# A nanobody against the BAR domain of sorting nexin-33

The nanobody covered a helical surface on the BAR domain of sorting nexin-33 from Xenopus laevis. Nonpolar side chains made up much of this patch, alongside a glutamate and several lysines and arginines.

Target sequence: LQDVEERVDVFKAFSKKMDESVLQLSSVVSELARKHLGGFRKEFQKLGAAFQGLSHSFQLDPPYSSEPLVGAISHTGRTYEAVGEMFAEQPKNDQFRFLDTLSLYQGLLSNFPDIIHLQKGAFAKVKDSQRMSDEGRMEQDEADGVRKRCRVVGFALQAEINHFHQRRLLDFKQAIQHYLKEQIIFYRRVSQELEKTLHLYDEL

Starting nanobody: QLQLVESGGGLVQAGGSMRLSCAASGSISGYIMGWHRQAPGKQRELVAAIFFGVGGYDDSVKGRFTISRDNTKNTVYLQMNSLKVEDTAVYYCARGSFYNEDDLYWGQGTQVTVSS

Predicted complex (target, then binder):
Amino acid sequence: LQDVEERVDVFKAFSKKMDESVLQLSSVVSELARKHLGGFRKEFQKLGAAFQGLSHSFQLDPPYSSEPLVGAISHTGRTYEAVGEMFAEQPKNDQFRFLDTLSLYQGLLSNFPDIIHLQKGAFAKVKDSQRMSDEGRMEQDEADGVRKRCRVVGFALQAEINHFHQRRLLDFKQAIQHYLKEQIIFYRRVSQELEKTLHLYDEL
Amino acid sequence: QLQLVESGGGLVQAGGSMRLSCAASGSISGYIMGWHRQAPGKQRELVAAIFFGVGGYDDSVKGRFTISRDNTKNTVYLQMNSLKVEDTAVYYCARGSFYNEDDLYWGQGTQVTVSS
Repeated sequence: LQDVEERVDVFKAFSKKMDESVLQLSSVVSELARKHLGGFRKEFQKLGAAFQGLSHSFQLDPPYSSEPLVGAISHTGRTYEAVGEMFAEQPKNDQFRFLDTLSLYQGLLSNFPDIIHLQKGAFAKVKDSQRMSDEGRMEQDEADGVRKRCRVVGFALQAEINHFHQRRLLDFKQAIQHYLKEQIIFYRRVSQELEKTLHLYDEL
Repeated sequence: QLQLVESGGGLVQAGGSMRLSCAASGSISGYIMGWHRQAPGKQRELVAAIFFGVGGYDDSVKGRFTISRDNTKNTVYLQMNSLKVEDTAVYYCARGSFYNEDDLYWGQGTQVTVSS
């Protein structure tokens, strides 16, 4: 019984910290997704437009208006516009899926505070009933009944805690692996677009 | 008013198996559910409880009994295997806080008799 009480206290502290960490991670990932959809997209669009402006200014010098450099700079502008669109598309491949996992765990963690509170109340009732029995104010059989009920419910809580720990290790491993894999794919695509554009200048 | 109705009891030979069901008239989602039993001449005792999907058990039934629940059907089950004559009792389904007996909602009970 004391060992079970100690395990509940440890899980209470863990679950509170995990809930805070999951909430913070969810907030940061959500903000990053928002920047992908808006801020990063917009800045790359601005960069692309600025390169188009430079290309057009080079065209205004008639001896150089058909020069291949004018075309390469214009293509560079289109590349950065495309990169901006790639940033805007990325959250549905990685960040939203990761947010789904975080949301699931926010829900699961929200179930434990009430249950932990009830179990800690049961521990207190066991101690109080034993004290009353020691003082002659309650039959020992009645106090033993309170203890037995607390033990059965305590075993049920311990089983749920064990199940939660097993599930979270697998789920977070899989979610983070997927997120990292999609991030690798995304940055490779961006790198490839820049390399293709760089090659245009090598052909000059 | 919440109603809990137990079923599945009856006569069974020692070593046999039996499955009890408890149908609730309202939602059991988010509540602790449990099974108690009262043998002749004895006080009612909690034998199994379940929070979400994994149960806890009194030592006298651990390894032989399994509590489960189906929240979509508002039903709780008690699978009883390797039954002993000592398991003979009226079995009651309950919902609520199990350390405060006054807060429990009780069913009417179902008789389980294990013959040698």

Residues were numbered sequentially along each chain, without an antibody numbering scheme. At the start, the binder's CDR2 loop lay against target residues including I115, A156 and E160, while CDR3 reached A122, K125 and R149. Each mutant was made from the best design so far, the current lead, and compared with it. All structures and outcomes were computed predictions, and none was tested by experiment.

## CDR2 around target E160 and F155

Swapping in V54S left the nanobody a stronger predicted binder, and this mutant became the current lead. The valine had rested against target A159, E160 and H163, with a backbone hydrogen bond to E160. Serine gave up the H163 contact but kept the others, and its hydroxyl added a hydrogen bond to E160. A hydrogen-bond donor probably suited the neighbouring carboxylate better than a purely nonpolar side chain did.

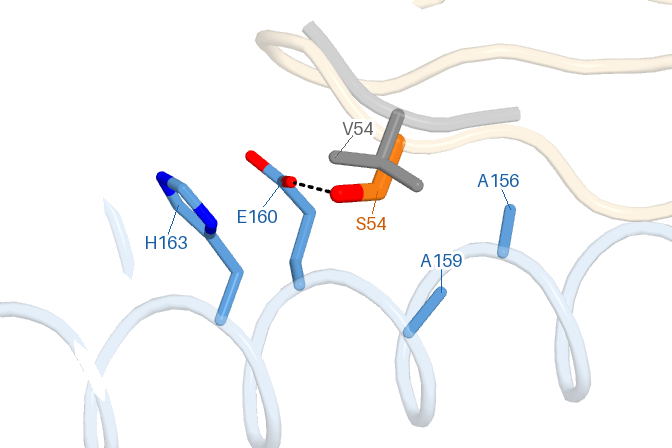
V54S beside target A156, A159, E160 and H163, with the old side chain gray, the new one orange and target residues blue. Only one of the repeated predictions is pictured each time, with dashes for its possible hydrogen bonds; some don't hold up in repeat predictions, and the text doesn't count them.

With G53R, predicted affinity fell below that of the current lead, so glycine stayed. The backbone hydrogen bond to target E160 survived, but the arginine brought its positive charge close to target R167. In CDR3, binder F98 lost its backbone hydrogen bond to target R149. Charge repulsion may have contributed, as may the replacement of a small, flexible residue with a long side chain.

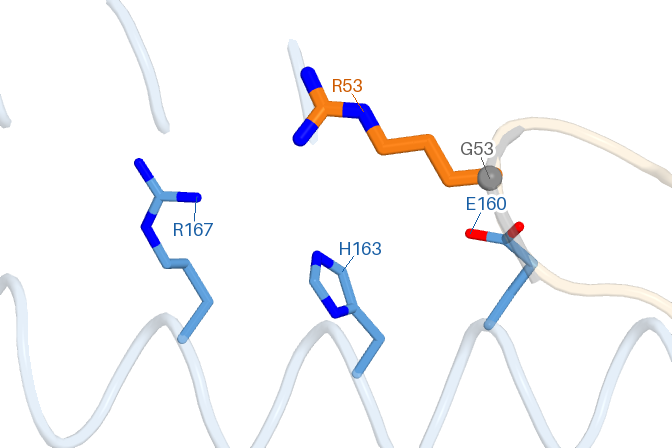
G53R with target E160, H163 and R167.

The G55W mutant was predicted to engage the target far less strongly than the current lead, and was dropped. The glycine had only grazed target F155, A156 and A159. With tryptophan, the binder could not be placed reliably, so no new contacts could be interpreted. The likely difficulty was too little room for an indole ring between loop and helix.

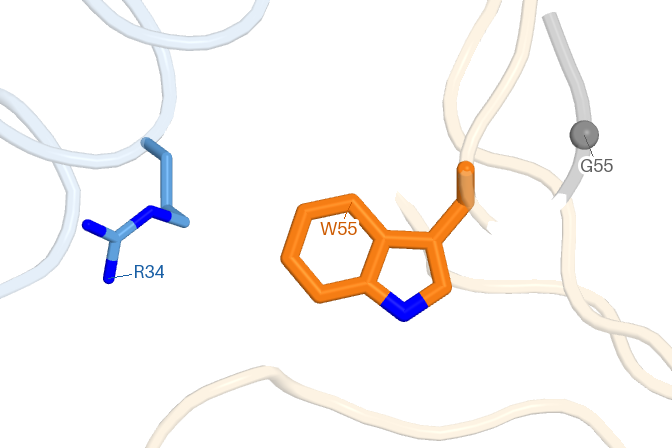
G55W with target R34, the old binder superimposed on the new pose.

Modelling Y57S suggested essentially unchanged binding, and the current lead stood. Tyrosine and serine alike made only glancing contact with target V152 and F155. Elsewhere, binder E45 gained a salt bridge to target K148, while binder F52, G53 and F98 lost backbone hydrogen bonds to the target. The aromatic ring appeared to contribute little.

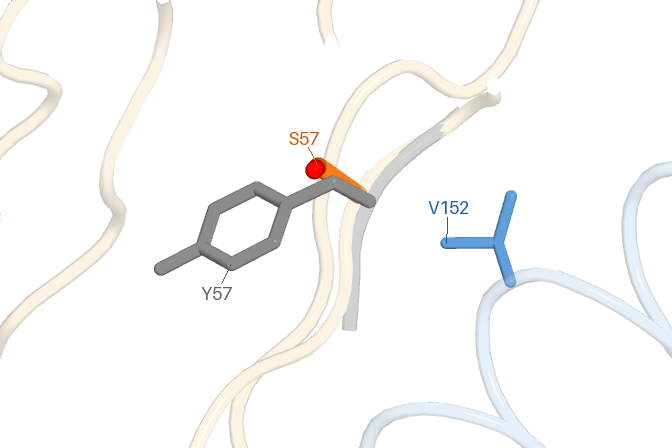
Y57S with target V152.

Swapping in Y57V left the nanobody about as good a predicted binder as the current lead, so tyrosine was retained. Valine also just brushed target V152 and F155, and the salt bridge from binder E45 to target K148 again appeared as backbone hydrogen bonds were lost elsewhere. Aromatic, polar and branched residues thus fared alike, consistent with a position at the margin of the interface.

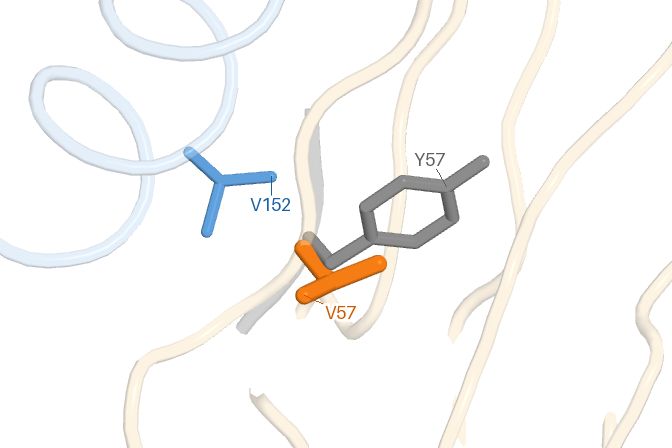
Y57V with target V152.

With G56D, predicted affinity dropped far below that of the current lead, and the edit was set aside. The glycine had lain in faint contact with target V152, F155 and A156, whereas the mutant had no dependable binding pose. Aspartate added both bulk and charge beside a nonpolar surface, which this version of the loop may have been unable to accommodate.

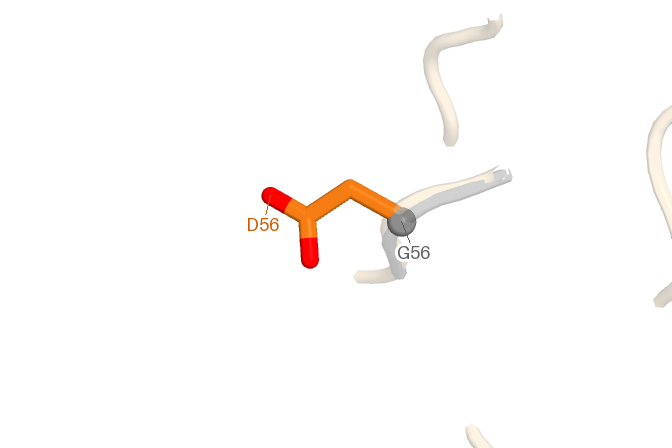
G56D, the old binder superimposed on the new pose, with no target residue near enough to draw.

## CDR3 near target A122, CDR2 near E160

The Y99W mutant was predicted to engage the target about as strongly as the current lead, and was not adopted. The tyrosine had touched target L118, Q119, A122, C150 and V153, with a hydrogen bond to Q119 and a backbone hydrogen bond to K125. Tryptophan lay against L118, A122 and K125 and made a backbone hydrogen bond to R149. One aromatic residue seemed to replace the other in a roughly even exchange.

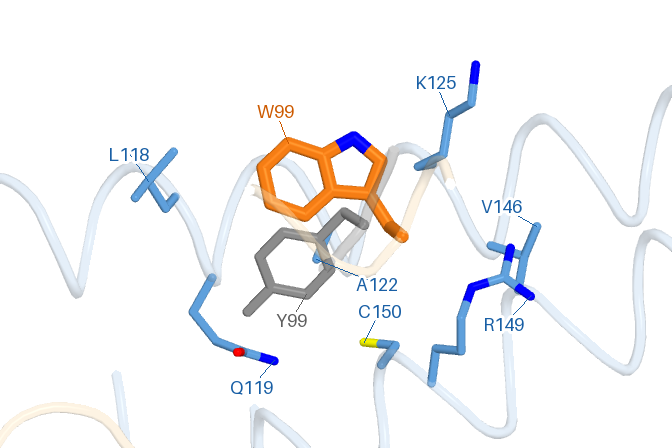
Y99W with target L118, Q119, A122, K125, V146, R149 and C150.

Modelling G53K suggested poorer binding, and glycine again stayed. Lysine preserved the backbone hydrogen bond to target E160, although binder Y99 lost its own to target K125. Unlike arginine, it showed no close approach to a like charge, so repulsion from target R167 could not readily explain both results. The shared cost may have been bulk, positive charge more generally, or the loss of glycine's backbone freedom.

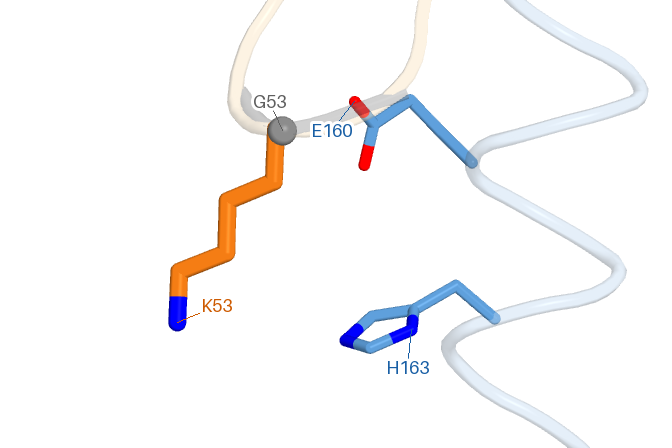
G53K with target E160 and H163.

## The I115 patch and R149 of the target

Swapping in F51V made the nanobody a stronger predicted binder, and the edit joined V54S in the current lead. In CDR2, the phenylalanine had contacted target I115, V153, A156 and L157; valine reached only the last two. However, binder I32 now met I115 and binder A49 met V153, while binder S54 gained a hydrogen bond to the backbone of target E160. The smaller residue probably let its neighbours settle closer, outweighing contacts lost by binder F52 and Y99.

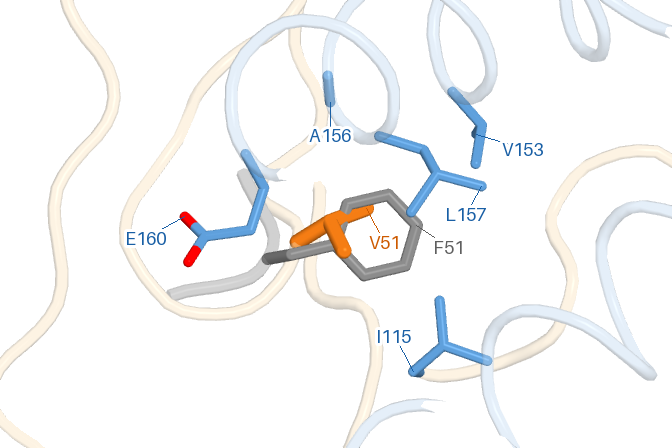
F51V with target I115, V153, A156, L157 and E160.

With E101D, predicted affinity was neither clearly raised nor lowered, and the current lead kept its glutamate. That CDR3 residue had lain against target R149 and formed a salt bridge with it, whereas the shorter aspartate scarcely reached it. Either the bridge was worth little, as is common for ion pairs exposed to water, or a regained contact between binder Y99 and target L118 compensated.

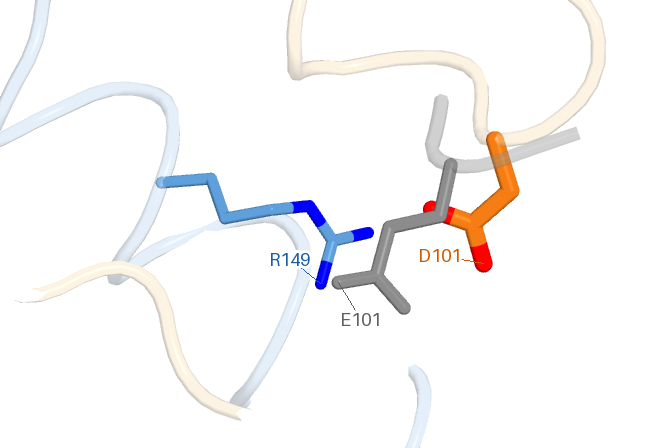
E101D with target R149.

The F52L mutant was predicted to engage the target more strongly than the current lead, and took its place. Leucine met the same target residues as phenylalanine: N111, F112, I115 and E160. Nearby, binder V51 took over the I115 contact from binder I32. These similar contacts did not explain the gain, though a smaller aliphatic side chain may have fitted the patch more comfortably.

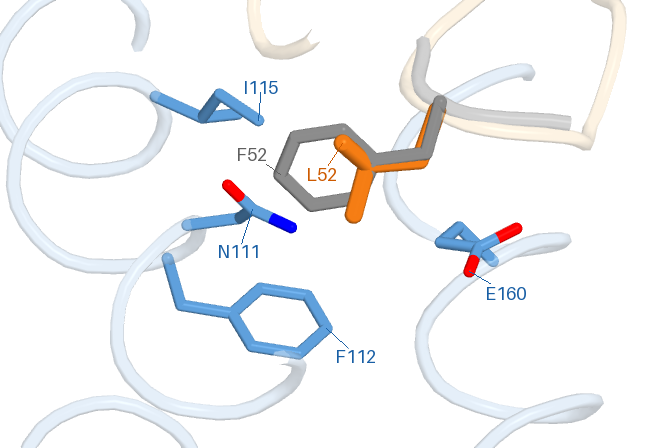
F52L with target N111, F112, I115 and E160.

Modelling L52D suggested poorer binding, so leucine was kept. Aspartate lost the contacts with target N111, F112 and I115 and set a negative charge against target E160. Binder G53 and S54 also lost their backbone hydrogen bonds to that glutamate. The edit probably paid twice, by removing nonpolar packing and by repelling the loop's main polar partner.

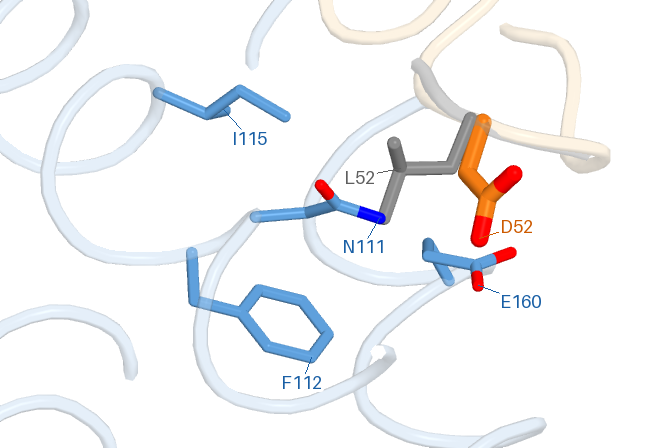
L52D with target N111, F112, I115 and E160.

## CDR2 along the target helix from V152 to H163

Swapping in G56D, now alongside V51 and L52, left the nanobody a slightly weaker predicted binder than the current lead, and glycine remained. Aspartate pressed against target V152, F155 and A156, which glycine had only skimmed. Binder A49 lost contact with target V153, and binder E101 lost its salt bridge to target R149. The penalty was much milder than with phenylalanines at 51 and 52, perhaps because the smaller residues gave the loop room to adjust.

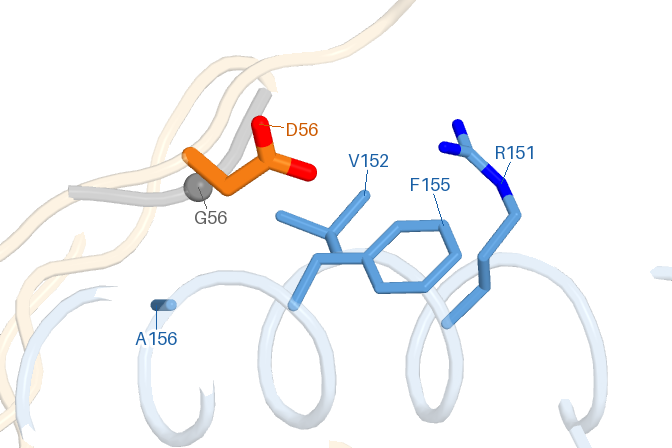
G56D with target R151, V152, F155 and A156.

With S54Y, predicted affinity stayed about level with the current lead, which kept serine. Tyrosine retained the packing against target A159 and E160 and the backbone hydrogen bond to E160. It exchanged serine's other hydrogen bonds to E160 for packing and a hydrogen bond with target H163. Both residues offered a hydroxyl that valine lacked, suggesting that hydrogen bonding mattered more here than size.

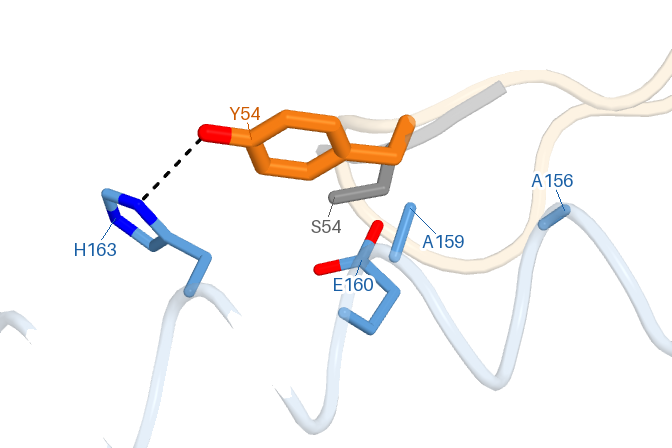
S54Y with target A156, A159, E160 and H163.

## CDR3 around target K125 and R149

The Y99F mutant was predicted to engage the target about as strongly as the current lead, and was not carried forward. Both rings lay against target G121, A122 and K125, and both residues made a backbone hydrogen bond to target R149. The tyrosine hydroxyl therefore appeared dispensable.

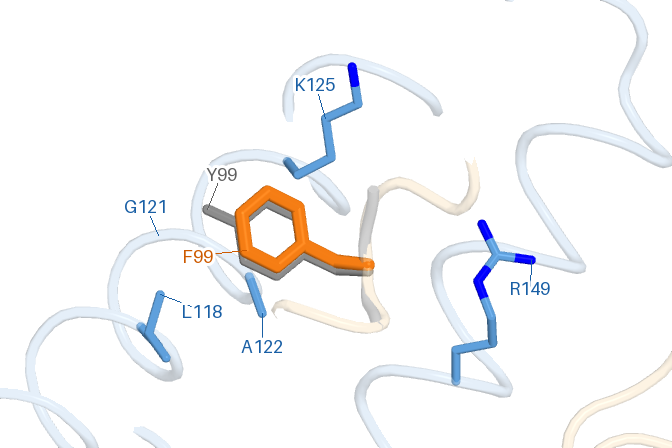
Y99F with target L118, G121, A122, K125 and R149.

Modelling N100D suggested much the same binding, and the current lead stood. Neither asparagine nor aspartate held a lasting contact with the target, which probably explained why the new charge was tolerated. Binder I32 regained contact with target I115 without evident benefit.

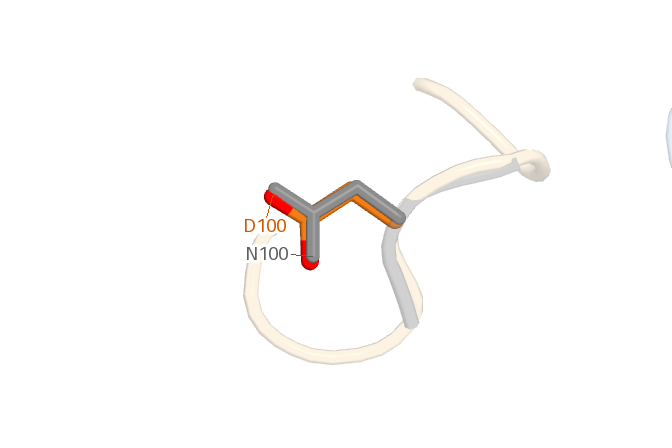
N100D, with no target residue near enough to draw.

Swapping in E101D, this time with L52 present, left the nanobody about as good a predicted binder as the current lead, and glutamate stayed. Aspartate lost both the packing and the salt bridge with target R149. Binder Y99 gained contact with target L118 but lost its backbone hydrogen bond to R149. In both backgrounds, then, the salt bridge seemed expendable.

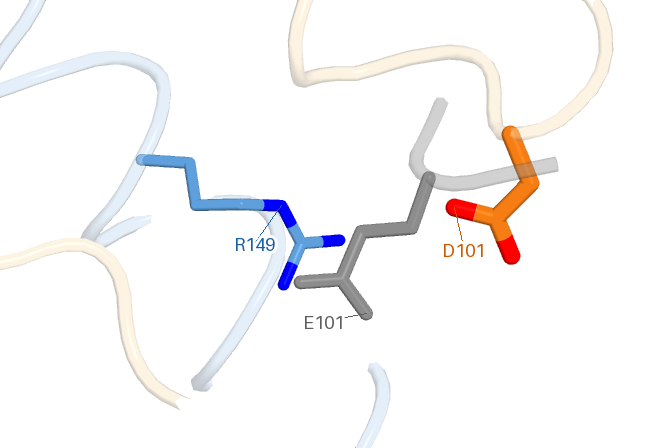
E101D with target R149.

## The whole interface

The best design carried F51V, F52L and V54S, and its predicted binding was far better than that of the starting nanobody.

Final nanobody: QLQLVESGGGLVQAGGSMRLSCAASGSISGYIMGWHRQAPGKQRELVAAIVLGSGGYDDSVKGRFTISRDNTKNTVYLQMNSLKVEDTAVYYCARGSFYNEDDLYWGQGTQVTVSS

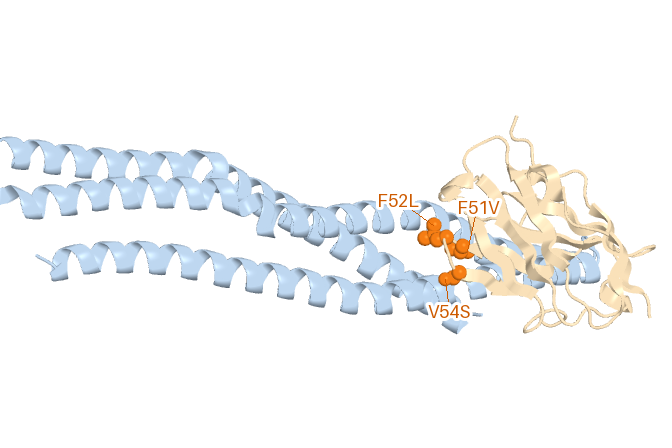
The final complex, with the target pale blue, the binder pale orange and the side chains changed by F51V, F52L and V54S as orange spheres.

The predictions favored a binder whose CDR2 packed closely against the target's nonpolar surface while hydrogen bonding to E160. That meant moderately sized aliphatic residues in place of phenylalanine: valine at binder position 51 against target I115, A156 and L157, and leucine at 52 against target F112 and I115. At 54 they favored a hydroxyl-bearing side chain, serine or tyrosine, and at 53, 55 and 56 glycine outperformed every replacement tried.

CDR3 supplied further contact through binder F98 on target V153 and an aromatic residue at 99 beside target A122 and K125, where tyrosine, tryptophan and phenylalanine served about equally. Binder E45 and D58 paired with target K148, although neither was varied, and positions 57, 100 and 101 tolerated the edits made. The predictions disfavored long, positively charged residues at 53, a bulky ring at 55, and aspartate at either 52, beside target E160, or 56, against the nonpolar face of the helix.